Designing a minibinder for a bacterial PLD phosphodiesterase domain-containing protein

Target sequence: MKSNVAQLYQGGFTSHLFDEKSFYTSFLSDLEHCEREAIIESPFISQNRMKILLPFFRRLMKRQVAVYVVTKDPSILEEPLATFSRRVIREFEMLGIQVLATVNHHHRKLAILDRKILWEGSLNILSQTNSREIMRRIVGEQYAQEMFDFLKLKRFIK

Starting binder, 94 residues: SALRKSEDGEDAGVYTLTIEDDGVTREIARVRADEMDLEDMLDLLLQVARHLQEIGDKAKMKEVSALYYEVEALKNAGDPLDAEAVLERIGRVL

In silico complex, binder last:
Amino acid sequence: MKSNVAQLYQGGFTSHLFDEKSFYTSFLSDLEHCEREAIIESPFISQNRMKILLPFFRRLMKRQVAVYVVTKDPSILEEPLATFSRRVIREFEMLGIQVLATVNHHHRKLAILDRKILWEGSLNILSQTNSREIMRRIVGEQYAQEMFDFLKLKRFIK
Amino acid sequence: SALRKSEDGEDAGVYTLTIEDDGVTREIARVRADEMDLEDMLDLLLQVARHLQEIGDKAKMKEVSALYYEVEALKNAGDPLDAEAVLERIGRVL
Repeated sequence: MKSNVAQLYQGGFTSHLFDEKSFYTSFLSDLEHCEREAIIESPFISQNRMKILLPFFRRLMKRQVAVYVVTKDPSILEEPLATFSRRVIREFEMLGIQVLATVNHHHRKLAILDRKILWEGSLNILSQTNSREIMRRIVGEQYAQEMFDFLKLKRFIK
Repeated sequence: SALRKSEDGEDAGVYTLTIEDDGVTREIARVRADEMDLEDMLDLLLQVARHLQEIGDKAKMKEVSALYYEVEALKNAGDPLDAEAVLERIGRVL
């Protein structure tokens, strides 16, 4: 009992579902409270979404939180996506955000915040969404670290 | 049809865009034309382009790209948006 109870409290978790209407309020709150590291995988990026997110990223950079974005490399995109993507990547890098652009068929939508919170689902986090989506929020260091390890992110992120 | 406007109920005036991929139709956007400015329309066209990229339909992508730059030219010139006309053109591409 003692070891099971202690392990549960140390590695316990909560899980909640969000839709396209409820996601960003909770996500922006989590992002604002991020203290060390934010990792965001979003295959696509949009202008209207970036207008909302850029102030949060600037505050994170001011607090020296490490921010990583994994997205599609512009070289595999058709126009008009390729030109727009190049502009946004340049803007991220000017802010100090580390962009990991991939040429593989990258379709994952997730965020790992302080290796304590895992967001995963169907919603392109960095892109405007006009469709029905589901996102799951997991508060649990074990699950956030498990995703970090599964994606082999330590090759790029310390 | 790839574009549908809801005429009744709580969703009256909502346009729904769908796309067909390998025999499967899915919804890709729901919008109200009277709430869209030029930046919203450009963003919607990027959303449509995302789906066409994933499907690999280069012919439709070329048409959407042309429409994107046409709307961008309206923005740069300070010209008004006819959102319903642009939505109808998107529907005809898809």

All structures and binding effects here are computed, and however plausible they look, none has been measured.

1. Do R30L and E72Y together improve the binder's predicted affinity? Result: No, it holds steady, and the starting design remains the incumbent (the best so far). In binder strand 3, R30 shares a backbone hydrogen bond with target N130 but sits near the like-charged R132. Leucine removes both features and only grazes N130, so loss and relief may cancel. Binder position 72, in helix 2, merely brushes target R87 with either side chain.

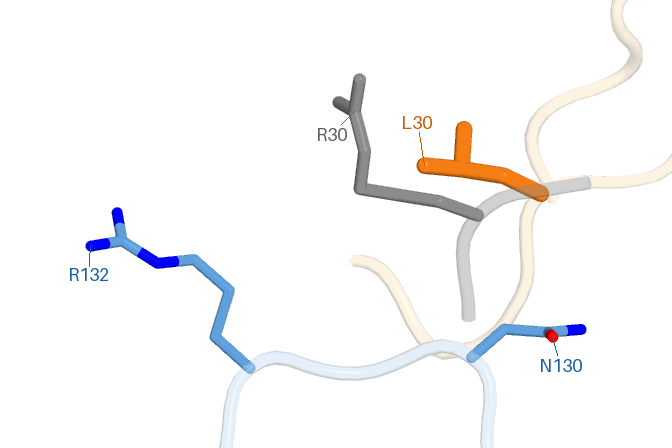
R30L near target N130 and R132, with the old side chain in gray, the new one in orange and target residues in blue. Here and below, any dashes link polar atoms that lie close in one sampled model; the discussion ignores those that don't recur across predictions.

2. Does D43Q undermine what the incumbent does well? Result: No, it keeps pace in the prediction, but is not adopted. D43, in binder helix 1, hydrogen-bonds to target S46 and the Q47 backbone and rests against N48 and Q128. The longer glutamine only skims Q47, and binder E39 and D40 lose their links to target K51 and N48. These polar contacts appear to be dispensable.

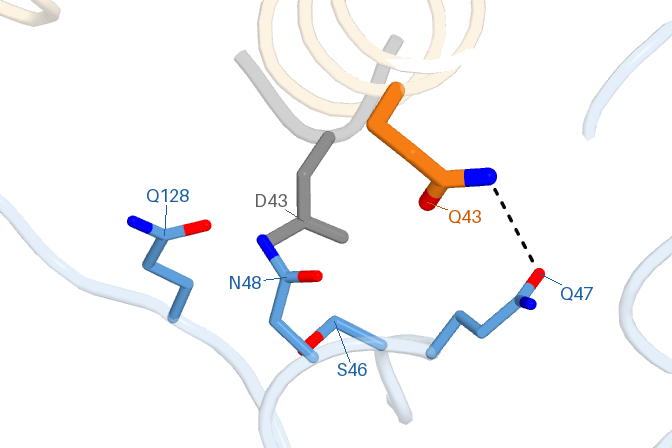
D43Q beside target S46, Q47, N48 and Q128.

3. Does the variant with R30L and R50Y bind more tightly than the incumbent? Result: Yes, it is predicted to, and both substitutions carry forward. In binder helix 1, tyrosine keeps arginine's contact with target F44 and trades a hydrogen bond to S127 for one to N124. L30 again gives up the backbone bond to target N130. An aromatic ring is a natural partner for F44, though this pair alone cannot assign the credit.

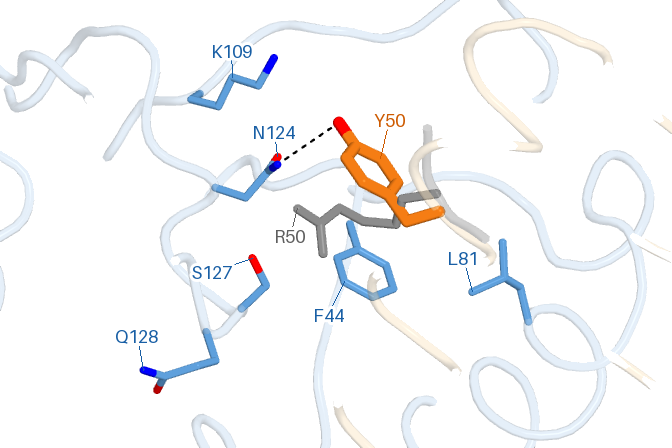
R50Y among target F44, L81, N124 and S127.

4. Do E39W and L46W, both in binder helix 1, raise affinity? Result: No, predicted affinity drops sharply, and both are discarded. W39 forfeits a salt bridge with target K51. L46 lies against target F44, P80 and F84, whereas W46 keeps F44 but leaves the other two for I45, S46, L81 and S127. Tryptophan may be too bulky for this hydrophobic patch, but either substitution could be responsible.

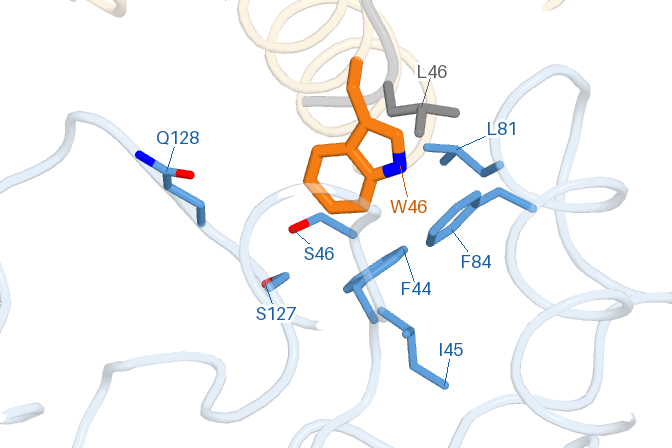
L46W with target F44, I45, S46, L81, F84 and S127.

5. Does Y50K erode the incumbent's hold on the target? Result: Yes, modelled binding weakens, so Y50 stays. Lysine still reaches target F44 but loses the hydrogen bond to N124, and binder E54 loses a salt bridge with target K72. A flexible, charged chain is probably a poor stand-in for a flat ring here.

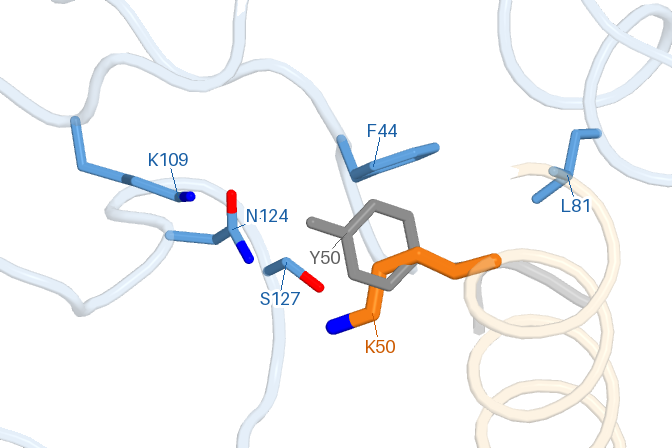
Y50K near target F44 and N124.

6. Is the Q53K variant a tighter binder? Result: No, its predicted binding is far weaker, and it is rejected. From binder helix 1, Q53 hydrogen-bonds to the backbone of target I76 and E78 while touching L77 and L81. Lysine retains only L81. Glutamine's amide can both donate and accept hydrogen bonds, which likely suits this loop in a way that lysine's charged tip does not.

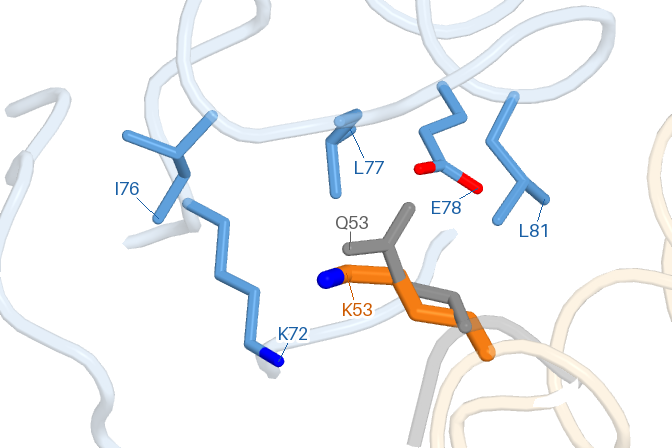
Q53K beside target I76, L77, E78 and L81.

7. Does Y68D improve affinity for the target? Result: No, computed affinity falls, and Y68 is kept. This residue in binder helix 2 leans on target P80. Aspartate still touches the proline, but neighboring binder Y69 no longer does. A small, charged group presumably covers proline's nonpolar ring less well than tyrosine.

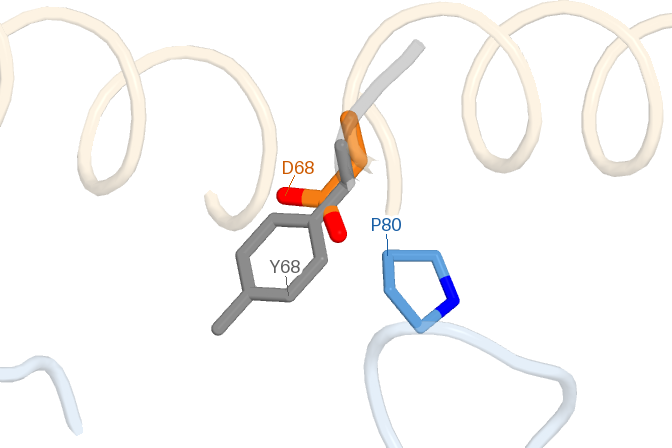
Y68D next to target P80.

8. Do L46F and M61I undercut the incumbent? Result: Yes, they weaken predicted binding, and neither is retained. Binder F46 keeps target P80 and F84 and adds S46 and L81, but loses F44. In binder helix 2, M61 reaches target E78 and L81, while the shorter, branched isoleucine reaches only E78. Poor fit at either position could explain the decline.

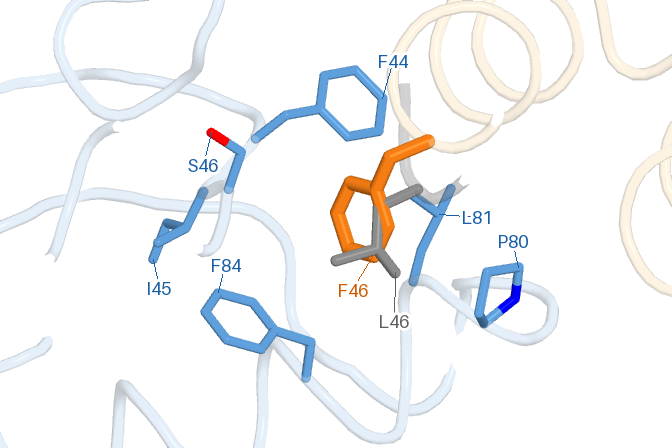
L46F among target F44, S46, P80, L81 and F84.

9. Does the Y69V variant hold the target more tightly? Result: No, modelled binding is essentially unchanged, and the incumbent stands. Y69, in binder helix 2, hydrogen-bonds to target E79 and touches P80, whereas valine makes no lasting contact. That suggests this tyrosine contributes less than Y68 next door.

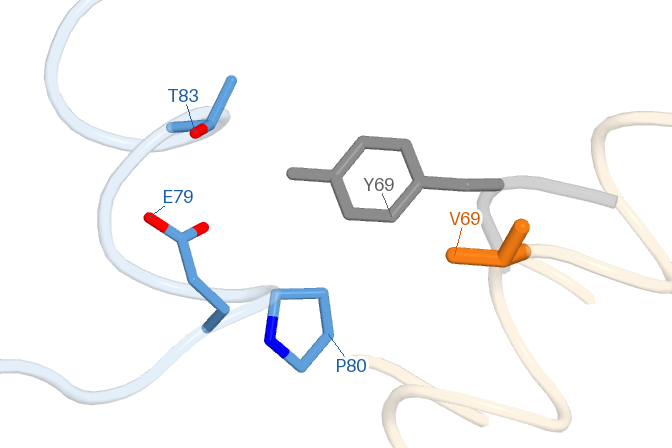
Y69V near target E79, P80 and T83.

10. Does M61F increase affinity? Result: Yes, predicted affinity improves, and this variant becomes the incumbent. Phenylalanine preserves methionine's contacts with target E78 and L81 and adds E79. Binder Y50 also gains contact with target K72 and L81. The broad, rigid ring probably fills the space beside this loop more fully and may help seat its neighbors.

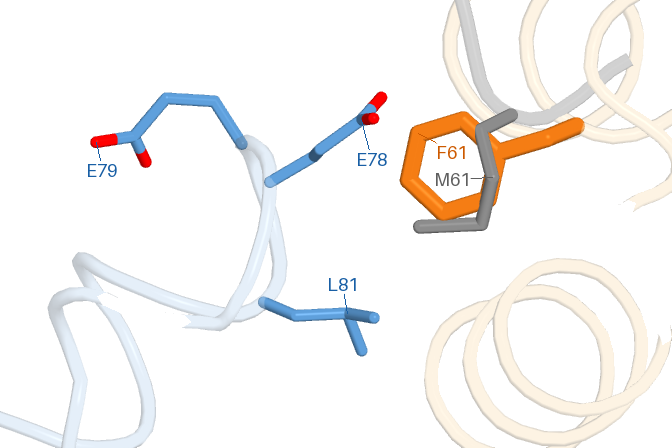
M61F against target E78, E79 and L81.

11. Does L30R, which restores the original residue, set the incumbent back? Result: No, it builds on it in the prediction and carries forward. Binder L30 touches only target N130. Arginine touches N130 and S131 and forms a backbone hydrogen bond with T129, rather than with N130 as at the start. Binder I28 also bonds to T129, and E27 engages target R132. Closer pairing of strand 3 with this loop seems to outweigh having two arginines nearby.

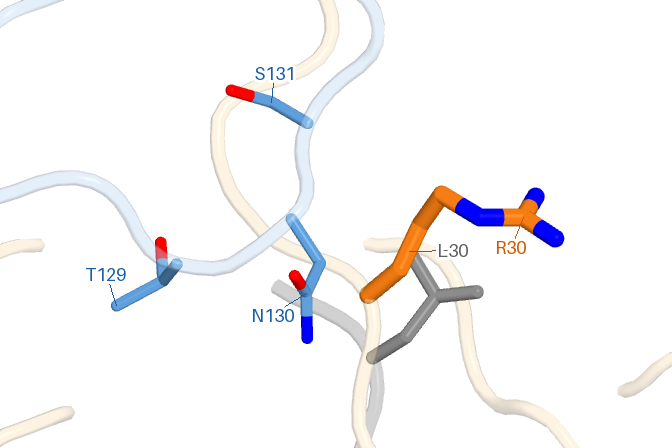
L30R alongside target T129, N130 and S131.

12. Does the E27K variant bind more tightly? Result: No, binding is expected to be weaker, so E27 remains. In binder strand 3, glutamate forms a salt bridge with target R132 and a hydrogen bond to its backbone. Lysine only grazes N130 and S131, and binder I28 and R30 lose their bonds to target T129. Repulsion from R132 plausibly loosens the strand.

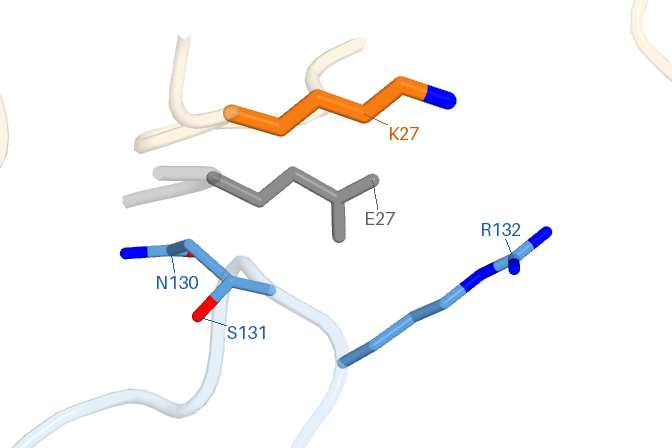
E27K near target N130, S131 and R132.

13. Does returning to arginine with Y50R improve affinity? Result: No, computed affinity drops steeply, and tyrosine stays. Arginine keeps target F44 and L81 and bonds to S127, but loses K72. Binder strand 3 also shifts, giving up hydrogen bonds to target T129 and R132 as R30 pairs with N130 again. Together with Y50K, this single substitution suggests that a neutral ring fits between F44 and K72 better than a positive chain.

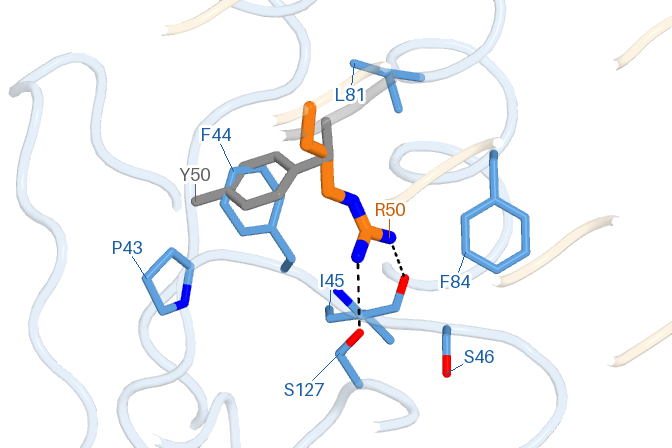
Y50R among target F44, L81, F84 and S127.

14. Does E27D compromise the incumbent? Result: No, it keeps level in the prediction, though it is not taken up. The shorter aspartate loses the salt bridge and hydrogen bond to target R132, only brushing it and S131. Unlike lysine, however, it leaves the binder's bonds to target T129 intact. The charge at this position appears to matter more than the direct bridge.

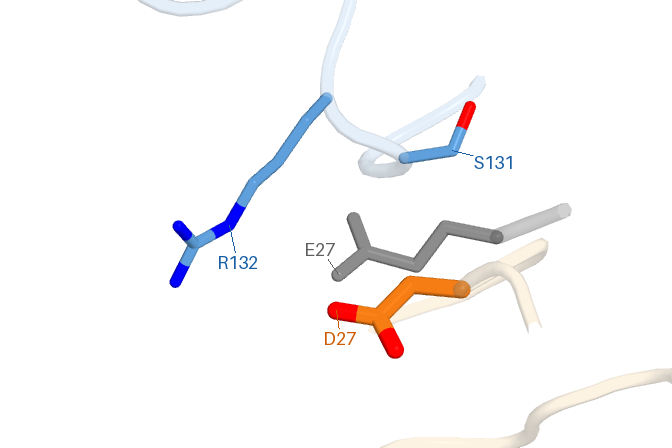
E27D near target S131 and R132.

15. Does the R30Y variant bind more tightly than the incumbent? Result: No, predicted binding is weaker, and R30 is kept. Tyrosine rests against target R132, and its backbone pairs with N130 instead of T129. Binder I28 and E27 lose their hydrogen bonds to target T129 and R132. As with leucine, the cost may lie in how the whole strand aligns.

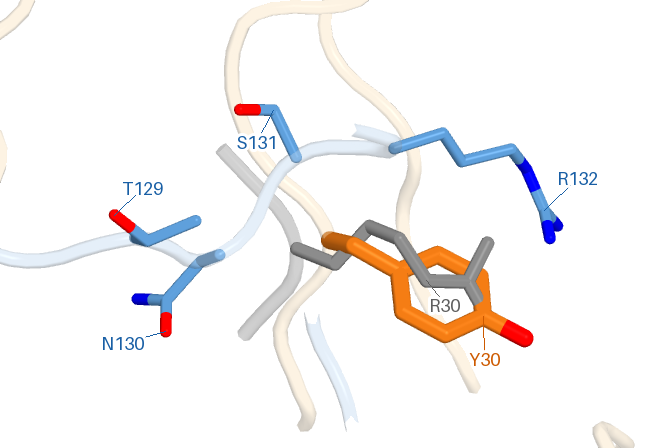
R30Y with target T129, N130, S131 and R132.

The best design overall is variant 11, which differs from the start only by R50Y and M61F. It is predicted to bind far better, with a confidently modelled interface.

Final binder: SALRKSEDGEDAGVYTLTIEDDGVTREIARVRADEMDLEDMLDLLLQVAYHLQEIGDKAKFKEVSALYYEVEALKNAGDPLDAEAVLERIGRVL

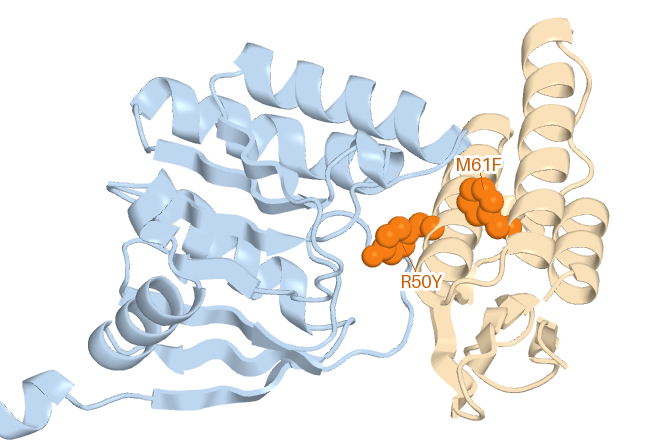
The final complex, with the target in pale blue, the binder in pale orange and side chains that differ from the start as orange spheres.

The predictions favor a binder that covers the target's hydrophobic patch of F44, P80, L81 and F84 and hydrogen-bonds to the adjoining loops. On binder helix 1, they favor tyrosine at 50 against target F44, K72 and L81, and glutamine at 53 for the backbone of target I76 and E78. Leucine at binder 46 is the safer choice, although larger rings were tried there only alongside other substitutions. On helix 2, they favor phenylalanine at 61 against target E78 and L81, and tyrosine at 68 over target P80.

On binder strand 3, the predictions favor an acidic residue at 27 near target R132 and, with Y50 in place, arginine at 30 paired with target T129. Binder positions 43 and 69 look more forgiving. The choices to avoid in the binder are lysine at 27 or 53, lysine or arginine at 50, aspartate at 68, leucine or tyrosine in place of the final R30, and the pairs E39W with L46W and L46F with M61I.